# Editing an antibody Fv against a J domain-containing protein

The starting design is an antibody Fv set against a largely basic patch of a J domain-containing protein from Marinoscillum.

Target sequence: MNLRAYLIGKKIDPDRLKSNESDLYKSFNIIFSQMHPDSFTAQKLFLINKLRRKYRLEKEPEENAVKQVKKVKPKIVPRLK

Starting design: VH: QVQLQQSGAEVMKPGASVKISCKGTGYTFTSYDMEWVKQRPGHGLERIGEILIRYGSTNYNEKFRGKATFTADKSSKTAYMQLSSLTSEDSAVYYCAREYKRSIPMAYWGQGTSVTVSS VL: DVLMTQTPLSLPVSLGDQASISCRSSQSLVDEDGNNYLEWYLQKPGQSPKLLIYKASNRFSGVPDRFSGSGSGTDFTLKISRVEAEDLGVYYCFQDLHEPYTFGGGTKLEIK

Computed backbone of the complex, before any changes:
């Protein structure tokens, strides 16, 4: 599992995190690659919760929407900020 | 129409485990997260956590870590919660509930499953 | 954990009265964008809870307009402009901003 998939599972918007916290995102990529996801969560629980509050995943991420041309796009989606 | 059908009441002995099922119909099962809620008389409602069906990821209230385990079977459109090492504190009605959207929780609820742990 | 305090614990009313239920949180429920992560649920006797209000003031689909939610930050109110028999039961507020997400203790709306 990569960091992006991990963040989606924690309901954190990975694109917003990467764009707004680029240094943190790079650090997370390094640390996450060095340990089990459960250990990453346990070590960083309060930070992960804080990031979820700031960058809450409210839409399907871009990579999950790739190649969806005929799509039922999300019709009733909470507005992003 | 969205329906969540839960398994029937359970009477269990202390120390046992129980697995509660929640079958979702009337919607695309993998498109929405399933949440779990505990209701004890006199203690109100407690949200246990959630499973993101599409991704298989789980998020638990820390109070229930090790007590509750969420799984799902996409082919049968059924979510599960297992409660382990049962005590009298686990005697409650347990609900599954589906989000309306990612930011709007617990819009559709199952009928509840009563678990009674008796000595 | 965020403590959600509801008042009153029991609210006896006559049919047709206005009812007002308060929910106070121990931490602010507003995010940086001004959204309040506060819901209201009704649990009628023998039934599962039902969503009434989301994000403090938005009525869920099918909820009558006699229900209205207001408030921001730490103080929230649910109002019922004219209570009907089908409105009786226990009302819960719920916050979904600060993990673990927590319910209030409930307010029982009953006929006096």
């Amino acid at each position: 599992m990569n960091l992006r998939a991990y963040l989606i599972g924690k309901k954190i918007d990975p694109d917003r995190l990467k764009s707004n916290e680029s240094d943190l995102y790079k650090s997370f990529n390094i640390i996450f690659s060095q340990m089990h996801p459960d250990s990453f969560t346990a070590q960083k629980l309060f930070l992960i919760n804080k990031l979820r509050r700031k960058y809450r995943l409210e839409k399907e991420p871009e990579e999950n929407a790739v190649k969806q041309v005929k799509k039922v796009k999300p019709k009733i989606v909470p507005r992003l900020k | 129409q969205v329906q969540l059908q839960q398994s029937g009441a359970e009477v269990m002995k202390p120390g046992a485990s129980v697995k509660i099922s929640c079958k979702g119909t009337g919607y695309t099962f993998t498109s929405y997260d399933m949440e779990w809620v505990k209701q004890r008389p006199g203690h109100g409602l407690e949200r246990i956590g959630e499973i993101l069906i599409r991704y298989g990821s789980t998020n638990y209230n820390e109070k229930f870590r090790g007590k509750a385990t969420f799984t799902a079977d996409k082919s049968s459109k059924t979510a599960y919660m297992q409660l382990s090492s049962l005590t009298s504190e686990d005697s409650a009605v347990y609900y599954c509930a589906r989000e309306y959207k990612r930011s709007i929780p617990m819009a559709y609820w199952g009928q509840g499953t009563s678990v009674t742990v008796s000595s | 954990d965020v403590l959600m305090t509801q008042t009153p614990l029991s609210l006896p009313v006559s049919l047709g009265d206005q009812a007002s239920i308060s929910c106070r949180s121990s931490q602010s429920l507003v995010d940086e964008d001004g959204n309040n992560y506060l819901e209201w649920y009704l649990q009628k006797p023998g039934q599962s809870p039902k969503l009434l209000i989301y994000k403090a003031s938005n009525r869920f689909s099918g909820v009558p307009d006699r229900f209205s939610g207001s408030g921001s930050g730490t103080d929230f109110t649910l109002k019922i402009s004219r209570v009907e028999a089908e409105d009786l039961g226990v009302y819960y507020c719920f916050q979904d901003l600060h993990e673990p997400y927590t319910f209030g203790g409930g307010t029982k709306l009953e006929i006096k």

Numbering runs sequentially along each chain, without an antibody scheme. Heavy D33, E50 and E99 form salt bridges with target K11, CDR-H2 lies along target I8 to K10, and heavy Y55 and R102 reach target E60. Light CDR-L3 covers target R52, R53 and R56, with CDR-L1 alongside.

All structures and binding effects here are computed predictions, not laboratory measurements. Each candidate is built from, and compared with, the incumbent: the best design so far.

## Heavy T58→D + light L97→Q

This candidate is predicted to bind far worse. In the incumbent, heavy T58 grazes target K10 and light L97 rests against target R53. The candidate cannot be placed reliably, so contacts do not reveal which edit is costly.

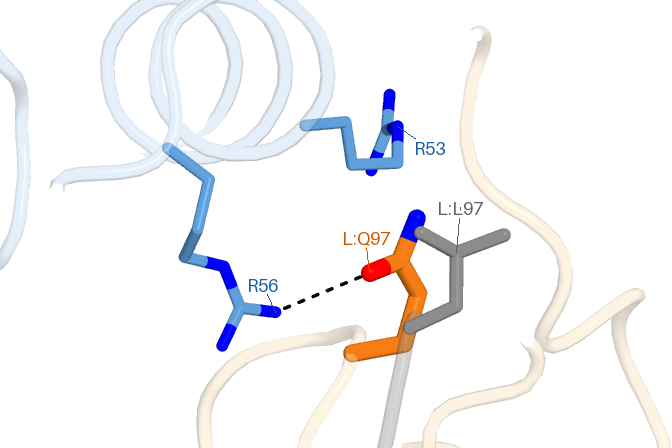
Light L97→Q near target R53 and R56, with the old side chain gray, the new one orange and target residues blue. The close-ups each come from a single predicted structure, whose polar contacts are dashed; the description keeps to bonds found in a majority of the models.

## Heavy R102→G + light D33→F

The predicted effect is strongly negative. Heavy R102 lies against target L57 and pairs with target E60, while light D33 has no steady partner. Glycine removes the arginine's reach, a plausible cost, but the new pose is too uncertain to assign blame.

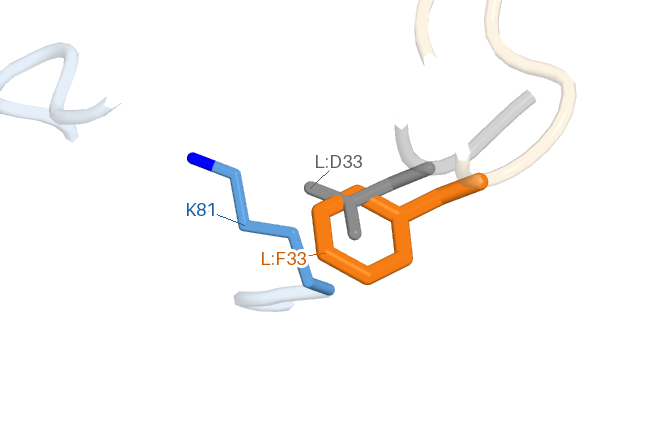
Light D33→F, superimposed on the incumbent's pose, with target K81.

## Heavy R54→K

This edit is predicted to improve binding. In CDR-H2, arginine only brushes target E60, whereas lysine forms a salt bridge with it. The charge is unchanged, so the gain may come from better placement. This candidate becomes the incumbent.

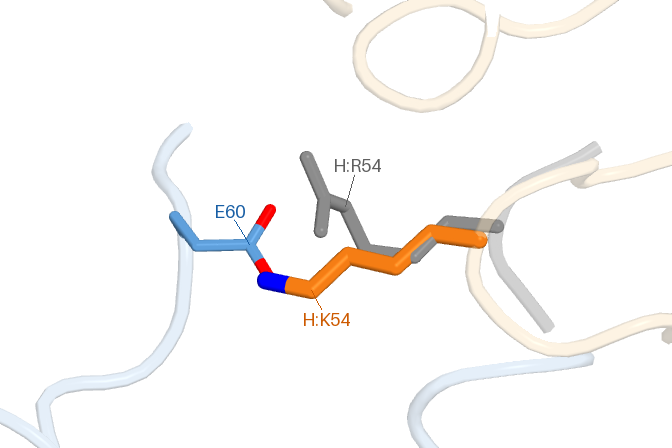
Heavy R54→K with target E60.

## Light L97→Y + light H98→G

Predicted binding is much stronger. Both original CDR-L3 residues lean on target R53. Light Y97 keeps that contact and adds hydrogen bonds to it, including through the backbone, while light G98 only skims target N49 and R53. An aromatic ring suits arginine's flat, charged end, and glycine may make room.

The pose shifts: light Y37 also meets target R53, and heavy Y32 and E99 reach target K59, while heavy Y55 and R102 lose their bonds to target E60. Credit belongs to the pair, and both edits carry forward.

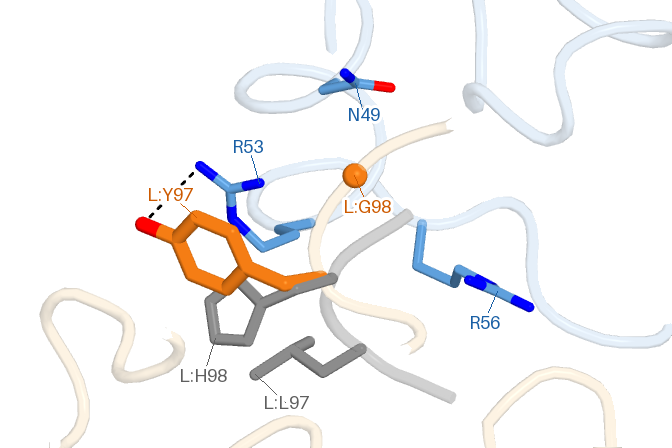
Light L97→Y + light H98→G with target N49, R53 and R56.

## Light G98→A + light Y101→N

This candidate is expected to be a much weaker binder. Light A98 remains just within reach of target N49 but not R53, and light N101 loses tyrosine's faint contact with target R52. Heavy D33 and E99 gain salt bridges to target K59 and R56. These contacts explain the drop poorly, and neither edit is isolated.

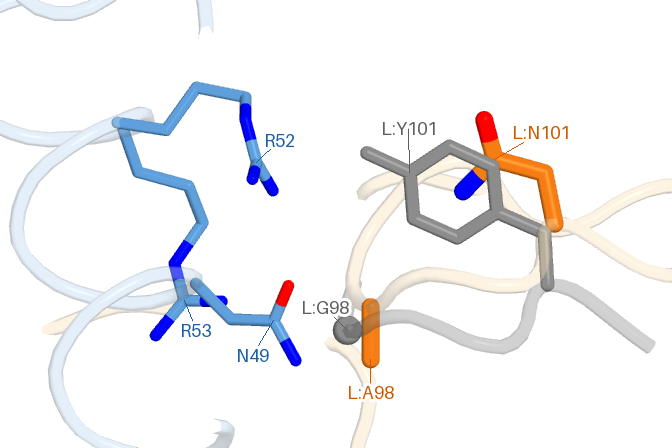
Light G98→A + light Y101→N with target N49, R52 and R53.

## Heavy S31→D

Predicted binding is essentially unchanged. In CDR-H1, serine grazes target K59 and aspartate grazes target E60. The position seems too peripheral for the added charge to matter, and the incumbent stays.

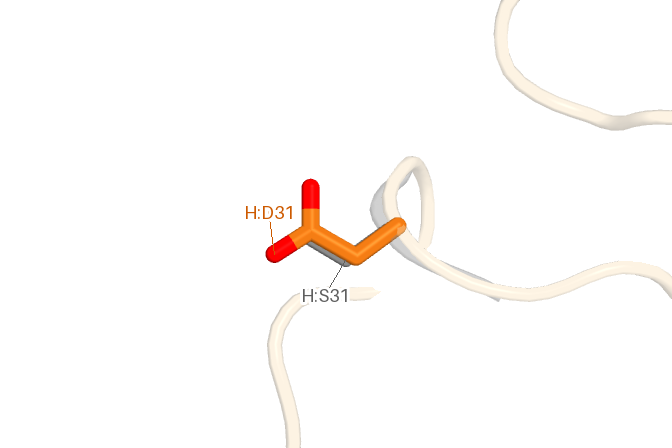
Heavy S31→D, with no target residue near enough to draw.

## Light D31→K

The edit is predicted to impair binding severely. Light D31, in CDR-L1, sits at the fringe of target R53, and the lysine candidate has no dependable pose. Repulsion from this basic patch is a reasonable inference.

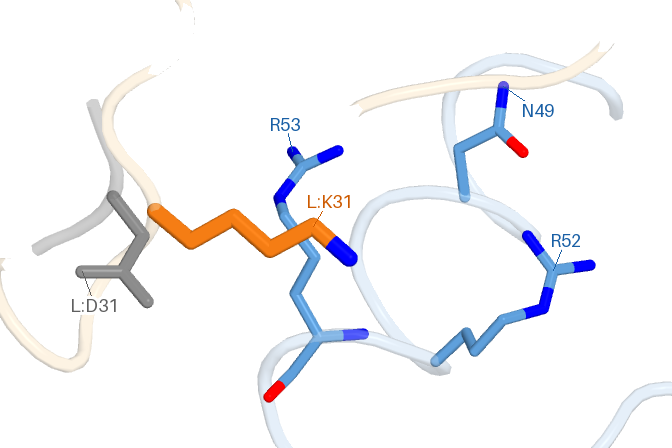
Light D31→K, superimposed on the incumbent's pose, with target N49, R52 and R53.

## Heavy K54→N + light Y97→Q

This pair is predicted to bind far worse. Heavy N54 gives up lysine's now marginal contact with target E60. Light Q97 still touches target R53, but its hydrogen bonds go to target R52 and R56 instead. The pose moves, and heavy-chain contacts with target K11 and K59 are lost. Removing the ring may matter, though the edits are not separated.

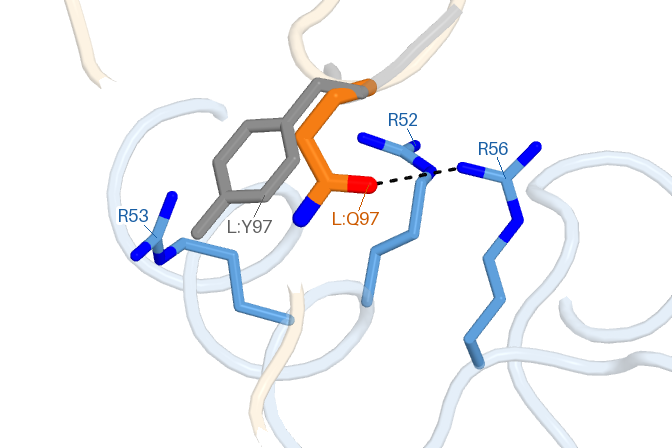
Light Y97→Q with target R52, R53 and R56, the old binder superimposed on the new pose.

## Light Y37→Q

The predicted effect is neutral. Glutamine in CDR-L1 loses tyrosine's contact with target R53. Light E32 gains a salt bridge to that arginine, while light E99 loses its bridge to target R52. These changes may cancel, and the incumbent keeps light Y37.

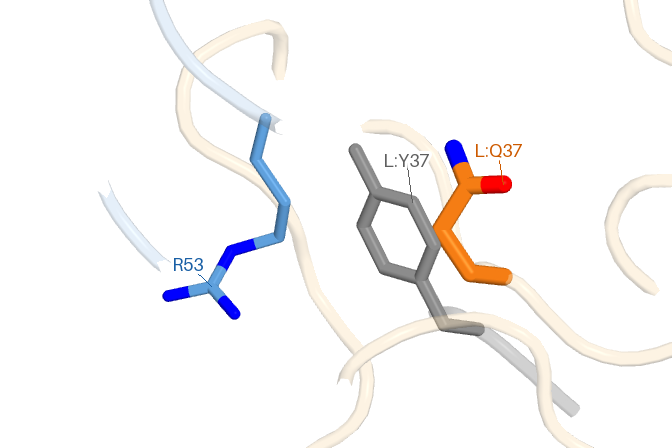
Light Y37→Q with target R53.

## Heavy Y55→I

This candidate is expected to be a stronger binder. Tyrosine lies against target I8, whereas the smaller, branched isoleucine lies against target E60. Heavy R102 now rests on target K11 and hydrogen-bonds to the backbone of target L57, although contacts with target K59 disappear and heavy D33 nears the like-charged target E60. A closer fit to the target's loop may outweigh those costs. Heavy I55 joins the incumbent.

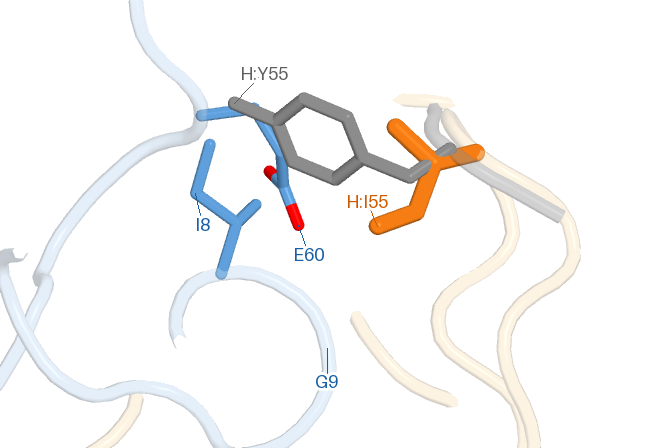
Heavy Y55→I with target I8, G9 and E60.

## Light Y97→L + light G98→D

Predicted binding is weaker. Light L97 stays against target R53 but loses the hydrogen bonds to it, and its backbone bonds to target R56. Light D98 touches target N49 and forms a salt bridge with target R53. The pose shifts, separating heavy I55 from target E60 and light Y37 from target R53. The new charge pair apparently cannot cover the losses.

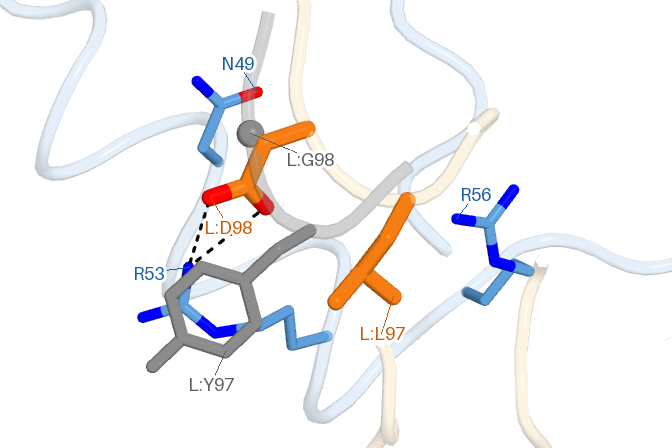
Light Y97→L + light G98→D with target N49, R53 and R56.

## Light E99→D

Shortening this CDR-L3 acid is predicted to impair binding greatly. The backbone hydrogen bond to target N49 survives, but the salt bridge to target R52 goes, as does one between heavy R65 and target D38. Aspartate, one carbon shorter, probably cannot reach. The light Y37→Q candidate tolerates losing the bridge to target R52, but it gains another in exchange.

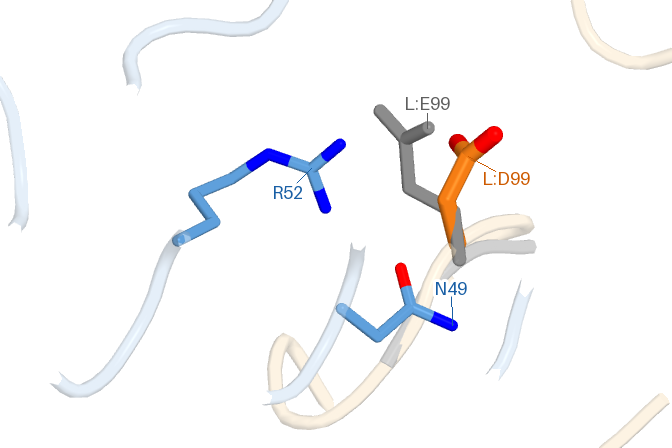
Light E99→D with target N49 and R52.

## Light Y97→L

On its own, this edit is predicted to bind far worse. Leucine still lies against target R53 but makes no hydrogen bonds to it, so nonpolar contact alone seems insufficient. The milder drop with light G98→D present suggests that the aspartate partly compensates.

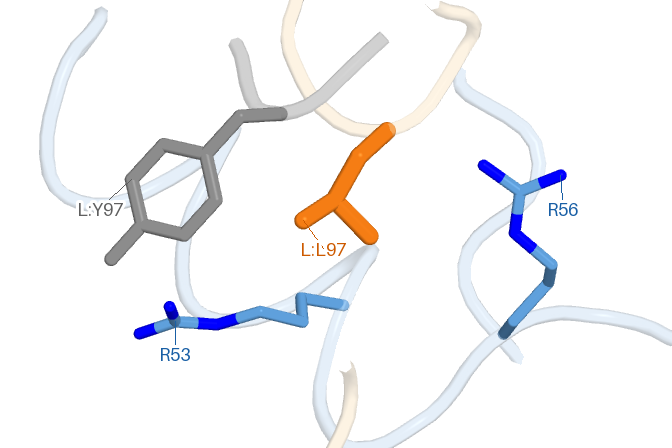
Light Y97→L with target R53 and R56.

## Light Y97→W

This candidate is predicted to bind about as well as the incumbent, which stays. Tryptophan keeps the close contact and backbone hydrogen bond with target R53, but not tyrosine's additional hydrogen bond. The ring therefore seems more important than the hydroxyl. The bridge from heavy R65 to target D38 also goes, suggesting it is dispensable.

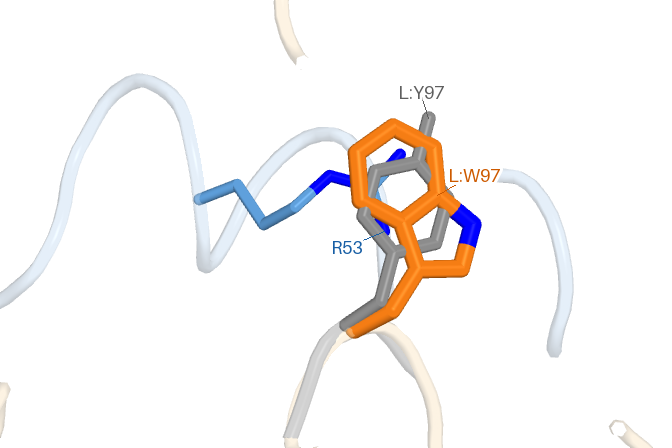
Light Y97→W with target R53.

## Light Y37→W + light Y97→G

The predicted effect is sharply negative. Both positions leave target R53: light W37 settles on target R56 and E58, and light G97 merely brushes target R52 and R56. In the shifted pose, heavy L52 and R102 stop resting on target K11, and heavy I55 leaves target E60. Losing the ring at light 97 is a likely contributor, though tryptophan's share is unknown.

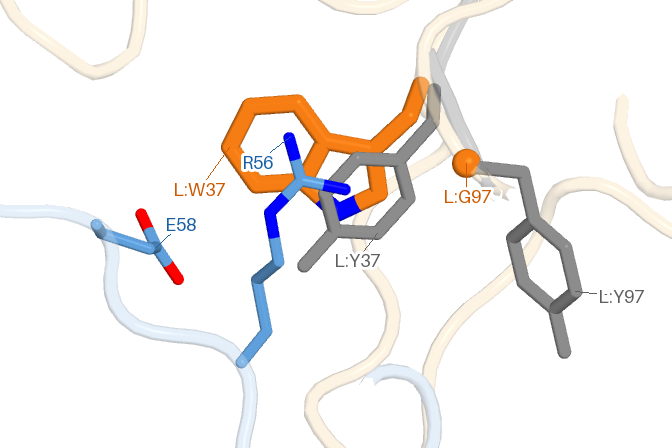
Light Y37→W + light Y97→G with target R56 and E58, the old binder superimposed on the new pose.

## Light Y37→F + light Y97→K

The pair is expected to be a weaker binder. Light F37 preserves the contact with target R53. Light K97 keeps its contact and backbone hydrogen bond too, but puts a positive charge beside that arginine, while heavy R102 approaches the like-charged target K11. Repulsion and the missing ring may explain the decline, although neither edit is tested alone.

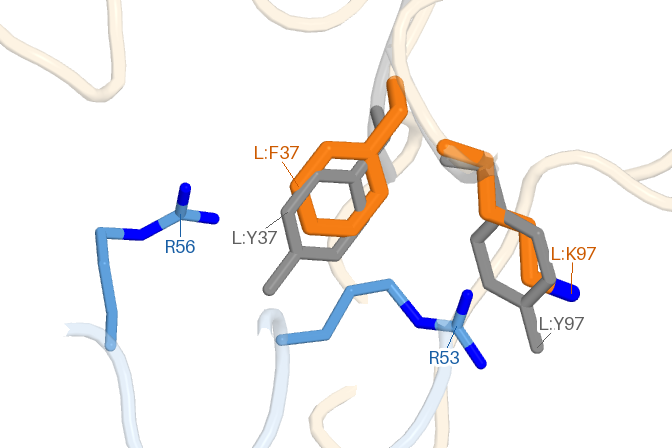
Light Y37→F + light Y97→K with target R53 and R56.

## The final design and what the target wants

The best design carries heavy R54→K + heavy Y55→I + light L97→Y + light H98→G. It is predicted to bind far better than the start, with a confidently modelled interface.

Final design: VH: QVQLQQSGAEVMKPGASVKISCKGTGYTFTSYDMEWVKQRPGHGLERIGEILIKIGSTNYNEKFRGKATFTADKSSKTAYMQLSSLTSEDSAVYYCAREYKRSIPMAYWGQGTSVTVSS VL: DVLMTQTPLSLPVSLGDQASISCRSSQSLVDEDGNNYLEWYLQKPGQSPKLLIYKASNRFSGVPDRFSGSGSGTDFTLKISRVEAEDLGVYYCFQDYGEPYTFGGGTKLEIK

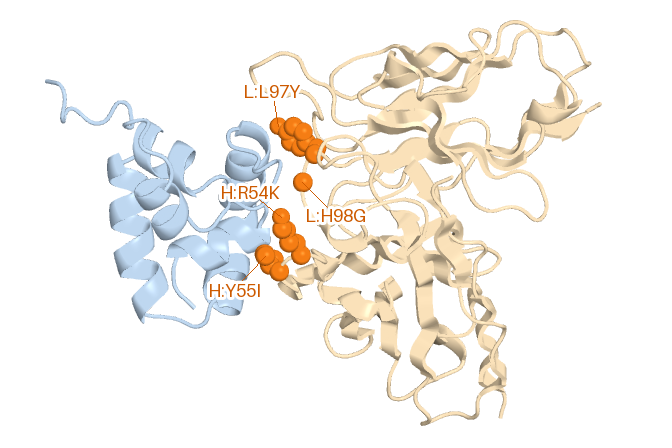
The final complex, with the target pale blue, the binder pale orange and side chains that differ from the start as orange spheres.

On the light chain, the predictions favor an aromatic residue, tyrosine or tryptophan, at position 97 against target R53, and glutamate at 99 to reach target R52. Glycine at light 98 accompanies the largest predicted gain, though its own role is unresolved. Light Y37 and heavy S31 each tolerate a substitution.

On the heavy chain, they favor lysine at 54 and the compact, nonpolar isoleucine at 55, both beside target E60. Heavy R102 spans target K11, L57, E58 and E60. Heavy D33 and E50 supply acids for target K11, while heavy L52 and N59 hold the stretch from target G9 to K11, though these roles rest on modelled contacts alone.

The predictions argue against a nonaromatic residue at light 97, a shorter acid at light 99, and positive charge near target R53, most clearly at light 31.